# Designing a minibinder against a PAAR domain-containing protein

How does a small protein hold on to a surface that mixes exposed backbone, oily side chains and charged groups? That is the problem posed by this site on a PAAR domain-containing protein from Gammaproteobacteria. The site consists of short strands and the loops around them, and a partner must replace the water on its polar groups while fitting against its nonpolar ones.

The target's sequence is: MAKGYILHMYDPTTCGGKVLEGAPNRRTNGTPVARMGDKVTCGKDGNTYHIIGGISWITTEGRLVAGSLDSFSSCP

The starting design, a 93-residue minibinder, is: SLSGYNLSVIVQGDESSVAVILDPEGNFSIFIRRLRNGRYVNTEFSGNVKDYSKEDLLYIISYLKEDAEEEPEEAREVLLEAIDFLEEAVAEQ

This is the structural model for those sequences.
């Protein structure tokens, strides 16, 4: 089995950036859960990109929940 | 108290996957996917413990305990954390 975590707004990304958006109605400790398509920054160039991929069987408000096993930044 | 619970994990396998989100404010999201007879069956329990009756929380706990007995160790450990969280919430009511 593979173990990972659920991404949230403000979490660091693999490109050195941060998640900028999250679900309006699903939070952990006040921090919104991140979803596929949410905006992220890139730590390399400072531009805004998006989360690609999500947990295929978990949605919240019509979009897949982002997870460390299933999601990555569109930052090149 | 729930102050010790801050969890946001997913464990994924071919036949079973479990995702659990818990926080000290009483919020929980518990997702279980099982492969049964060639089809995925998904179960979700989510919300805040303050919005649930004691009876409803005990029902969820019972469900999770039965499911945990059928899970691989990695998934069972995650479900046991969710069970401990809900039992603590019941004890505080």
């Amino acid at each position: 089995m593979a173990k990972g975590y659920i991404l949230h707004m403000y979490d660091p990304t693999t490109c050195g950036g941060k998640v900028l958006e999250g679900a309006p109605n699903r939070r952990t400790n006040g921090t919104p859960v991140a979803r596929m398509g949410d905006k992220v920054t890139c730590g390399k160039d400072g531009n805004t990109y998006h989360i690609i991929g999500g947990i295929s069987w978990i949605t919240t408000e019509g979009r897949l929940v982002a997870g460390s096993l299933d999601s990555f930044s569109s930052c090149p | 108290s729930l102050s010790g619970y801050n969890l946001s994990v997913i464990v994924q396998g071919d036949e079973s996957s479990v995702a659990v989100i818990l926080d000290p404010e009483g919020n929980f999201s518990i997702f279980i996917r099982r492969l049964r007879n060639g089809r995925y069956v998904n179960t979700e329990f989510s919300g805040n413990v303050k919005d649930y009756s004691k009876e409803d929380l005990l029902y969820i706990i019972s469900y999770l305990k039965e499911d945990a007995e059928e899970e691989p160790e990695e998934a069972r450990e995650v479900l046991l954390e969710a069970i401990d969280f809900l039992e603590e919430a019941v004890a505080e009511q």

All structures and binding outcomes here come from computation, not from experiment. Each variant makes one edit to the template, the best design so far, and is compared with it. An edit is carried forward only if it improves predicted binding.

## The paired strand and its adjoining loop

The binder's first strand pairs with the target backbone at A2, G4 and I6. Within it, binder Q12 pairs with A2, while its side chain hydrogen-bonds to target W57 and D70 and rests against L69. Does Q12N reduce binding?

Yes, it reduces predicted binding. N12 keeps the backbone bond but loses the contacts with W57, D70 and L69, while binder V9 picks up target K3. Asparagine has the same amide on a chain one carbon shorter, and probably cannot span the gap.

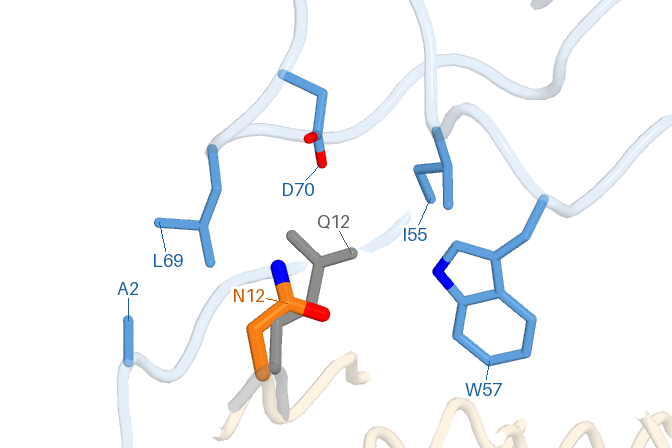
Q12N, with the old side chain in gray, the new one in orange, and target A2, I55, W57, L69 and D70 in blue. Each close-up shows one of several predicted models, with close polar atoms joined by dashes; a bond that most other predictions lack is treated as absent in the text.

Binder G13, in the next loop, only grazes target M1. True or false: the G13Y variant binds less tightly than the template?

False; predicted binding is roughly equal. Y13 lies against M1, and binder E74 gains contact with M1 and a salt bridge to target K3. However, binder P72 leaves M1, and Q12 loses its bonds to W57 and D70. The gains and losses may cancel.

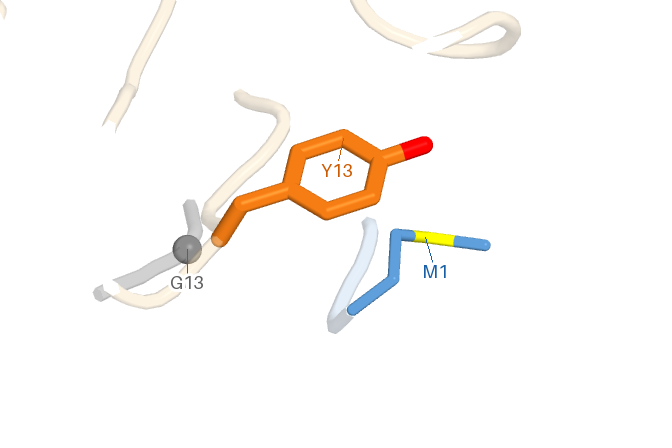
G13Y beside target M1.

Would Q12E, which turns the amide bonded to target W57 and D70 into an acid, make this a weaker binder?

Not weaker, just equivalent in the prediction. E12 keeps the backbone bond to A2 and the contact with L69, but loses the side-chain hydrogen bonds and brings a negative charge close to D70. Binder P24 also meets target N29. Since glutamate nearly matches glutamine in outline, length and shape may matter more here than those bonds.

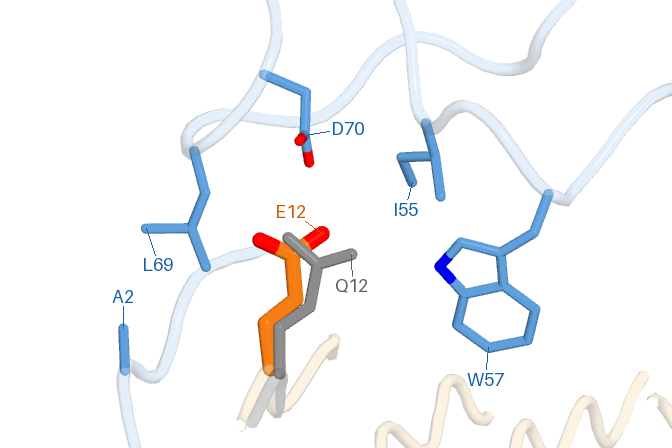
Q12E among target A2, I55, W57, L69 and D70.

## The face of the binder's sheet

Binder I21, on the second strand, sits against target I6 and T28. What is the verdict on I21Y?

Strongly detrimental, by prediction. Y21 keeps I6, leaves T28 and reaches target H8 and V33, while binder V9 meets K3. Touching more residues need not mean fitting better, and the rigid ring is probably too bulky for this space.

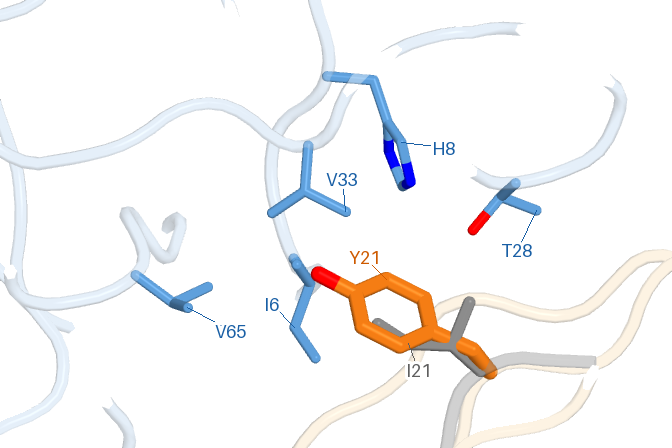
I21Y with target I6, H8, T28, V33 and V65.

Binder N42, on the fourth strand, is only just within reach of target W57. How does N42W affect recognition of the target?

Predicted recognition suffers. W42 settles against W57, and binder E74 gains contact with target M1. Pairing aromatic rings is often favorable, so these contacts do not explain the decline.

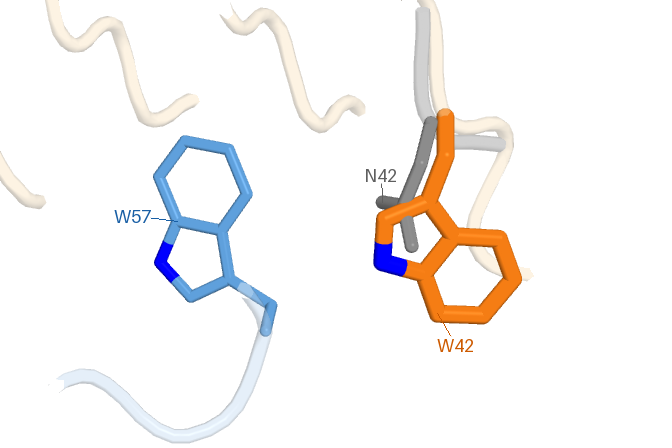
N42W next to target W57.

Binder F31, on the third strand, lies against target W57 and I58. Suppose F31H were introduced: what would happen to binding?

The model suggests little change at all. H31 touches the same residues, and binder E74 again meets target M1. A flat ring seems to serve here even when it is smaller and more polar.

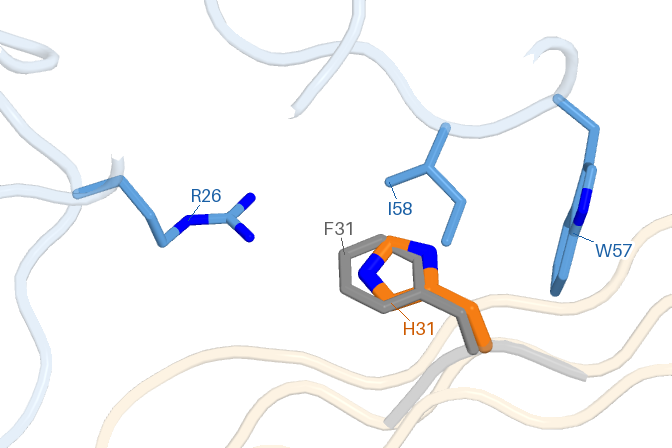
F31H with target R26, W57 and I58.

On the same strand, binder S29 hydrogen-bonds to target R26. Does S29P reduce binding?

Yes, predicted binding falls sharply. The variant cannot be placed reliably on the target, so no new contacts can be described. Proline lacks both serine's hydroxyl and the backbone NH that strands use for pairing. It may disturb the binder's sheet as well as remove the bond to R26.

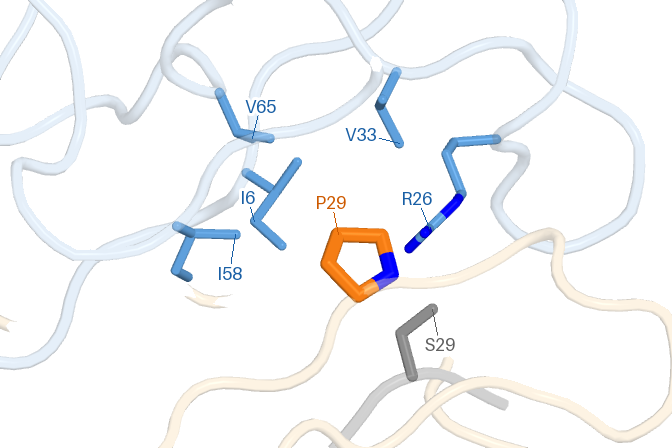
S29P with target I6, R26, V33, I58 and V65.

Binder V18, on the second strand, makes only glancing contact with target W57. True or false: the V18F variant binds less tightly than the template?

False; the two are about level in the prediction. F18 merely skims target M1 and W57, while binder P24 gains contact with N29. The larger side chain apparently finds little to cover.

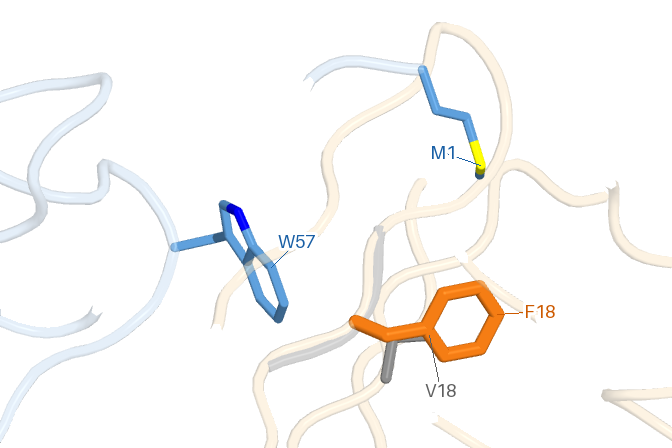
V18F near target M1 and W57.

## The loop facing target N29

Binder E25 sits in a loop at the fringe of target N29 and G30. Does reversing its charge with E25R make a weaker binder?

Not weaker; it is predicted to be stronger, and this variant becomes the template. R25 hydrogen-bonds to N29, and binder P24 also touches that residue. The P24 contact appears in neutral variants too, so arginine's long reach and hydrogen-bond donors are the likelier explanation. Its charge could also contribute.

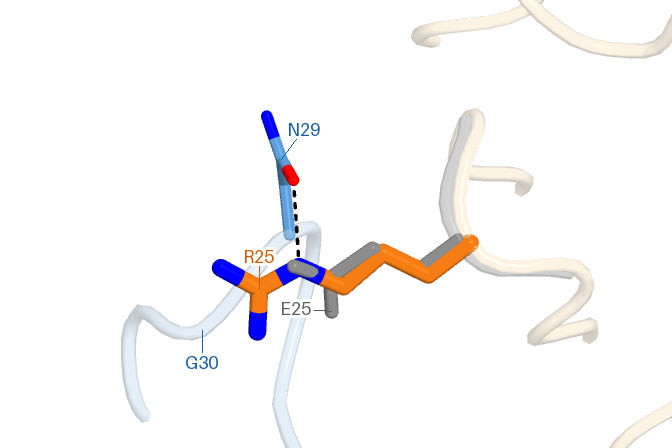
E25R beside target N29 and G30.

## Around target W57

Binder S17, on the second strand, nestles against target W57. What is the verdict on S17D, made on the template that now carries R25?

Detrimental, according to the model. D17 still touches W57, but binder Q12 loses its bond to that residue, binder I10 loses target Y5, and binder A75 loses target M1. A larger, charged group probably sits poorly against the indole ring and unsettles its neighbors.

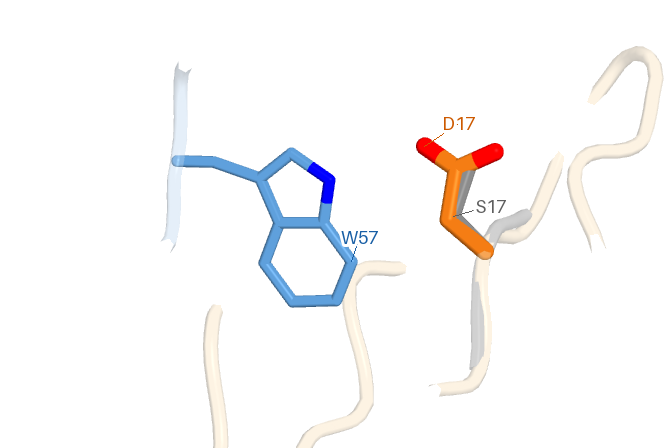
S17D against target W57.

Binder N42 lies at the outer edge of target W57. What does N42D do to recognition?

Predicted recognition looks essentially the same. D42 remains on the periphery, and no contacts change elsewhere. A charge is probably easy to accommodate where water can still surround it.

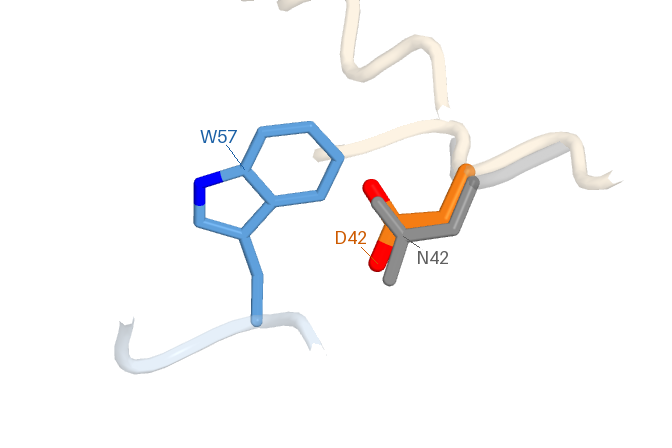
N42D near target W57.

Suppose Q12H put a ring in place of the binder glutamine that reaches target W57, L69 and D70. What would happen to binding?

It would probably weaken, the model suggests. H12 keeps the backbone bond to A2, touches L69 and D70, and hydrogen-bonds to D70. The bond to W57 disappears, as does the contact of binder A75 with target M1. Q12E also lacks the W57 bond at no evident cost, so the ring's shape is a likelier cause.

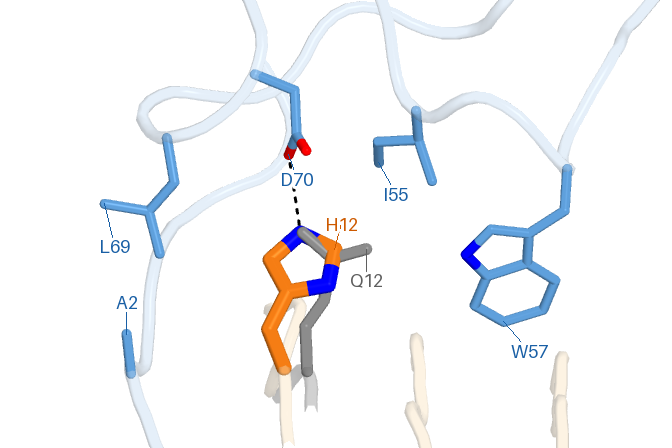
Q12H among target A2, I55, W57, L69 and D70.

Does N42E, which puts a longer, acidic side chain where the binder's asparagine brushes target W57, reduce binding?

No, predicted binding holds. E42 still makes only marginal contact with W57. This position seems indifferent among the polar side chains tried, although it disfavors bulky tryptophan.

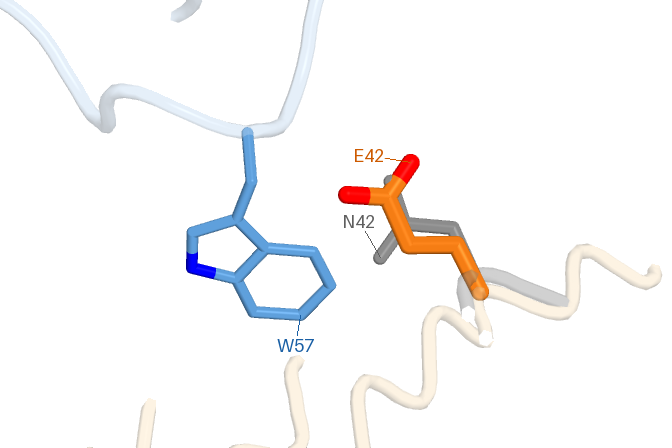
N42E near target W57.

## Across the target's nonpolar patches

Binder I21 rests on target I6 and T28, and I21L moves its branch point one carbon outward. True or false: this variant binds less tightly than the template?

False; it is predicted to bind far more tightly, and it becomes the template, with both L21 and R25. L21 stays on I6 and gives up T28. Binder S8 loses some close contact with I6 but keeps its backbone bond. Nothing in these losses explains so large a gain, though leucine's shape may let the surfaces settle together with less strain.

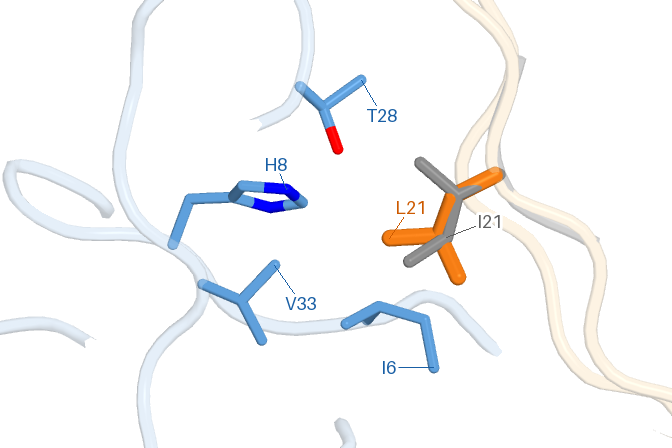
I21L with target I6, H8, T28 and V33.

Would S17F, replacing the small binder serine against target W57 with an aromatic ring, make a weaker binder?

Yes, a much weaker one in the prediction. F17 contacts target I55, W57 and I58, but binder I10 loses I55 and Q12 loses its bond to W57. The backbone pairing of binder S8 with target I6 gives way to a side-chain bond to that backbone. The ring probably wedges the paired strands out of position. Together with S17D, this suggests that there is room only for a small residue.

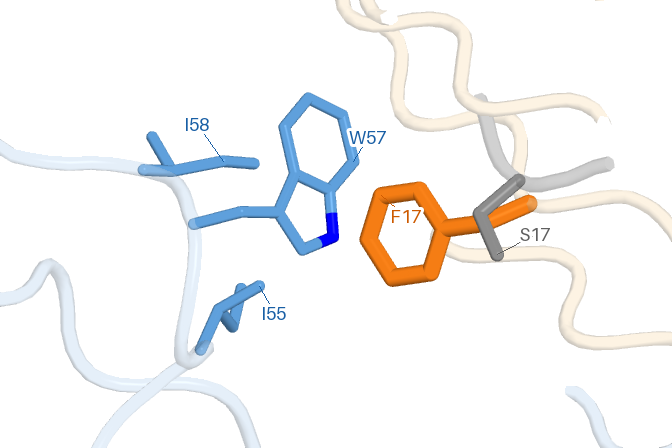
S17F with target I55, W57 and I58.

In the template, binder L21 lies against target I6. What is the verdict on L21W?

Strongly detrimental to predicted binding. W21 keeps I6 and extends to target R26, V33 and V65. As with tyrosine at this position, a broader footprint accompanies a much poorer result, which again suggests crowding.

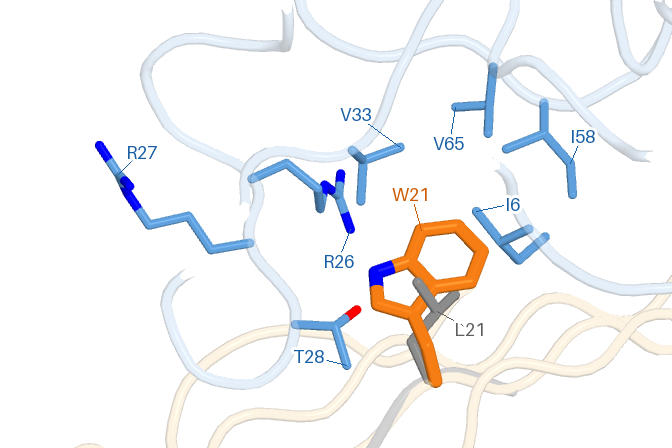
L21W among target I6, R26, R27, T28, V33, I58 and V65.

Binder F31 covers target W57 and I58. How does adding a hydroxyl through F31Y affect recognition?

Recognition is predicted to stay essentially the same. Y31 keeps both contacts and adds a hydrogen bond to target R26. That arginine already pairs with binder S29 and E44, and a further bond may only repay the cost of displacing water.

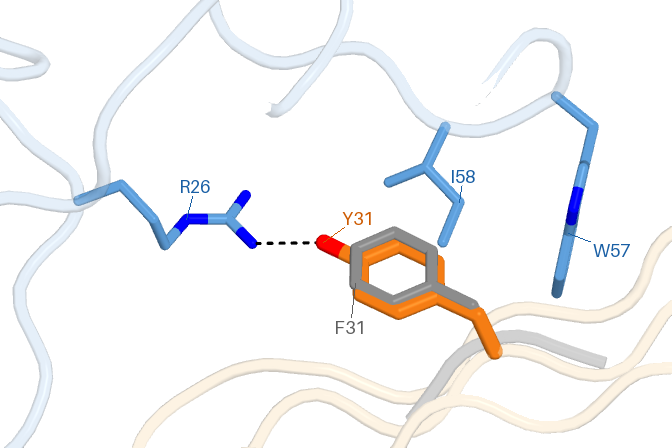
F31Y with target R26, W57 and I58.

## The whole interface

Which design comes out best? It is the one carrying E25R and I21L, predicted to bind far better than the start and with a confidently modelled interface. The bond from R25 to target N29 is not evident in this final model, so its role remains uncertain.

The final sequence is: SLSGYNLSVIVQGDESSVAVLLDPRGNFSIFIRRLRNGRYVNTEFSGNVKDYSKEDLLYIISYLKEDAEEEPEEAREVLLEAIDFLEEAVAEQ

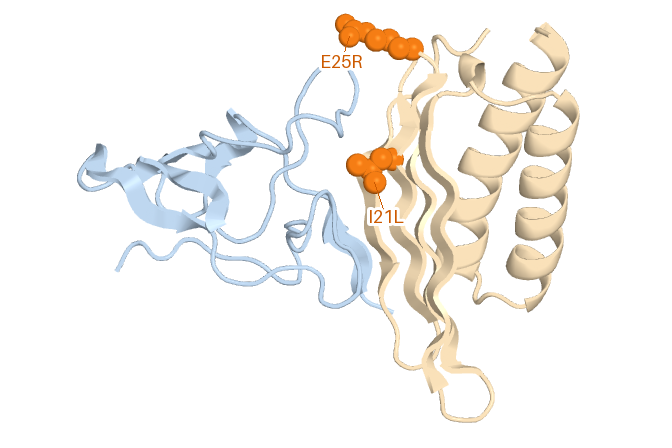
The final complex, with the target in pale blue, the binder in pale orange, and the side chains changed by E25R and I21L as orange spheres.

What does this target want from a binder? The predictions favor a strand that pairs through binder positions 8, 10 and 12 with target I6, G4 and A2, with nonpolar I10 and V11 covering the adjacent surface. Position 12 does best with the length and shape of glutamine or glutamate. Against target I6, position 21 favors a medium-sized aliphatic side chain, with leucine well ahead of isoleucine.

Around target W57, the predictions favor a small, uncharged serine at binder position 17 and accept phenylalanine, histidine or tyrosine at 31. Arginine is preferred to glutamate at 25, and serine to proline at 29, facing target R26. Binder D23, R33, E44, P72 and A75 also contact the target, but no variant tests them directly.

The edits to avoid, on these predictions, are aromatic bulk at binder positions 17 and 21, proline at 29, aspartate at 17, tryptophan at 42, and asparagine or histidine at 12. Throughout, a well-fitting side chain appears to count for more than additional contacts.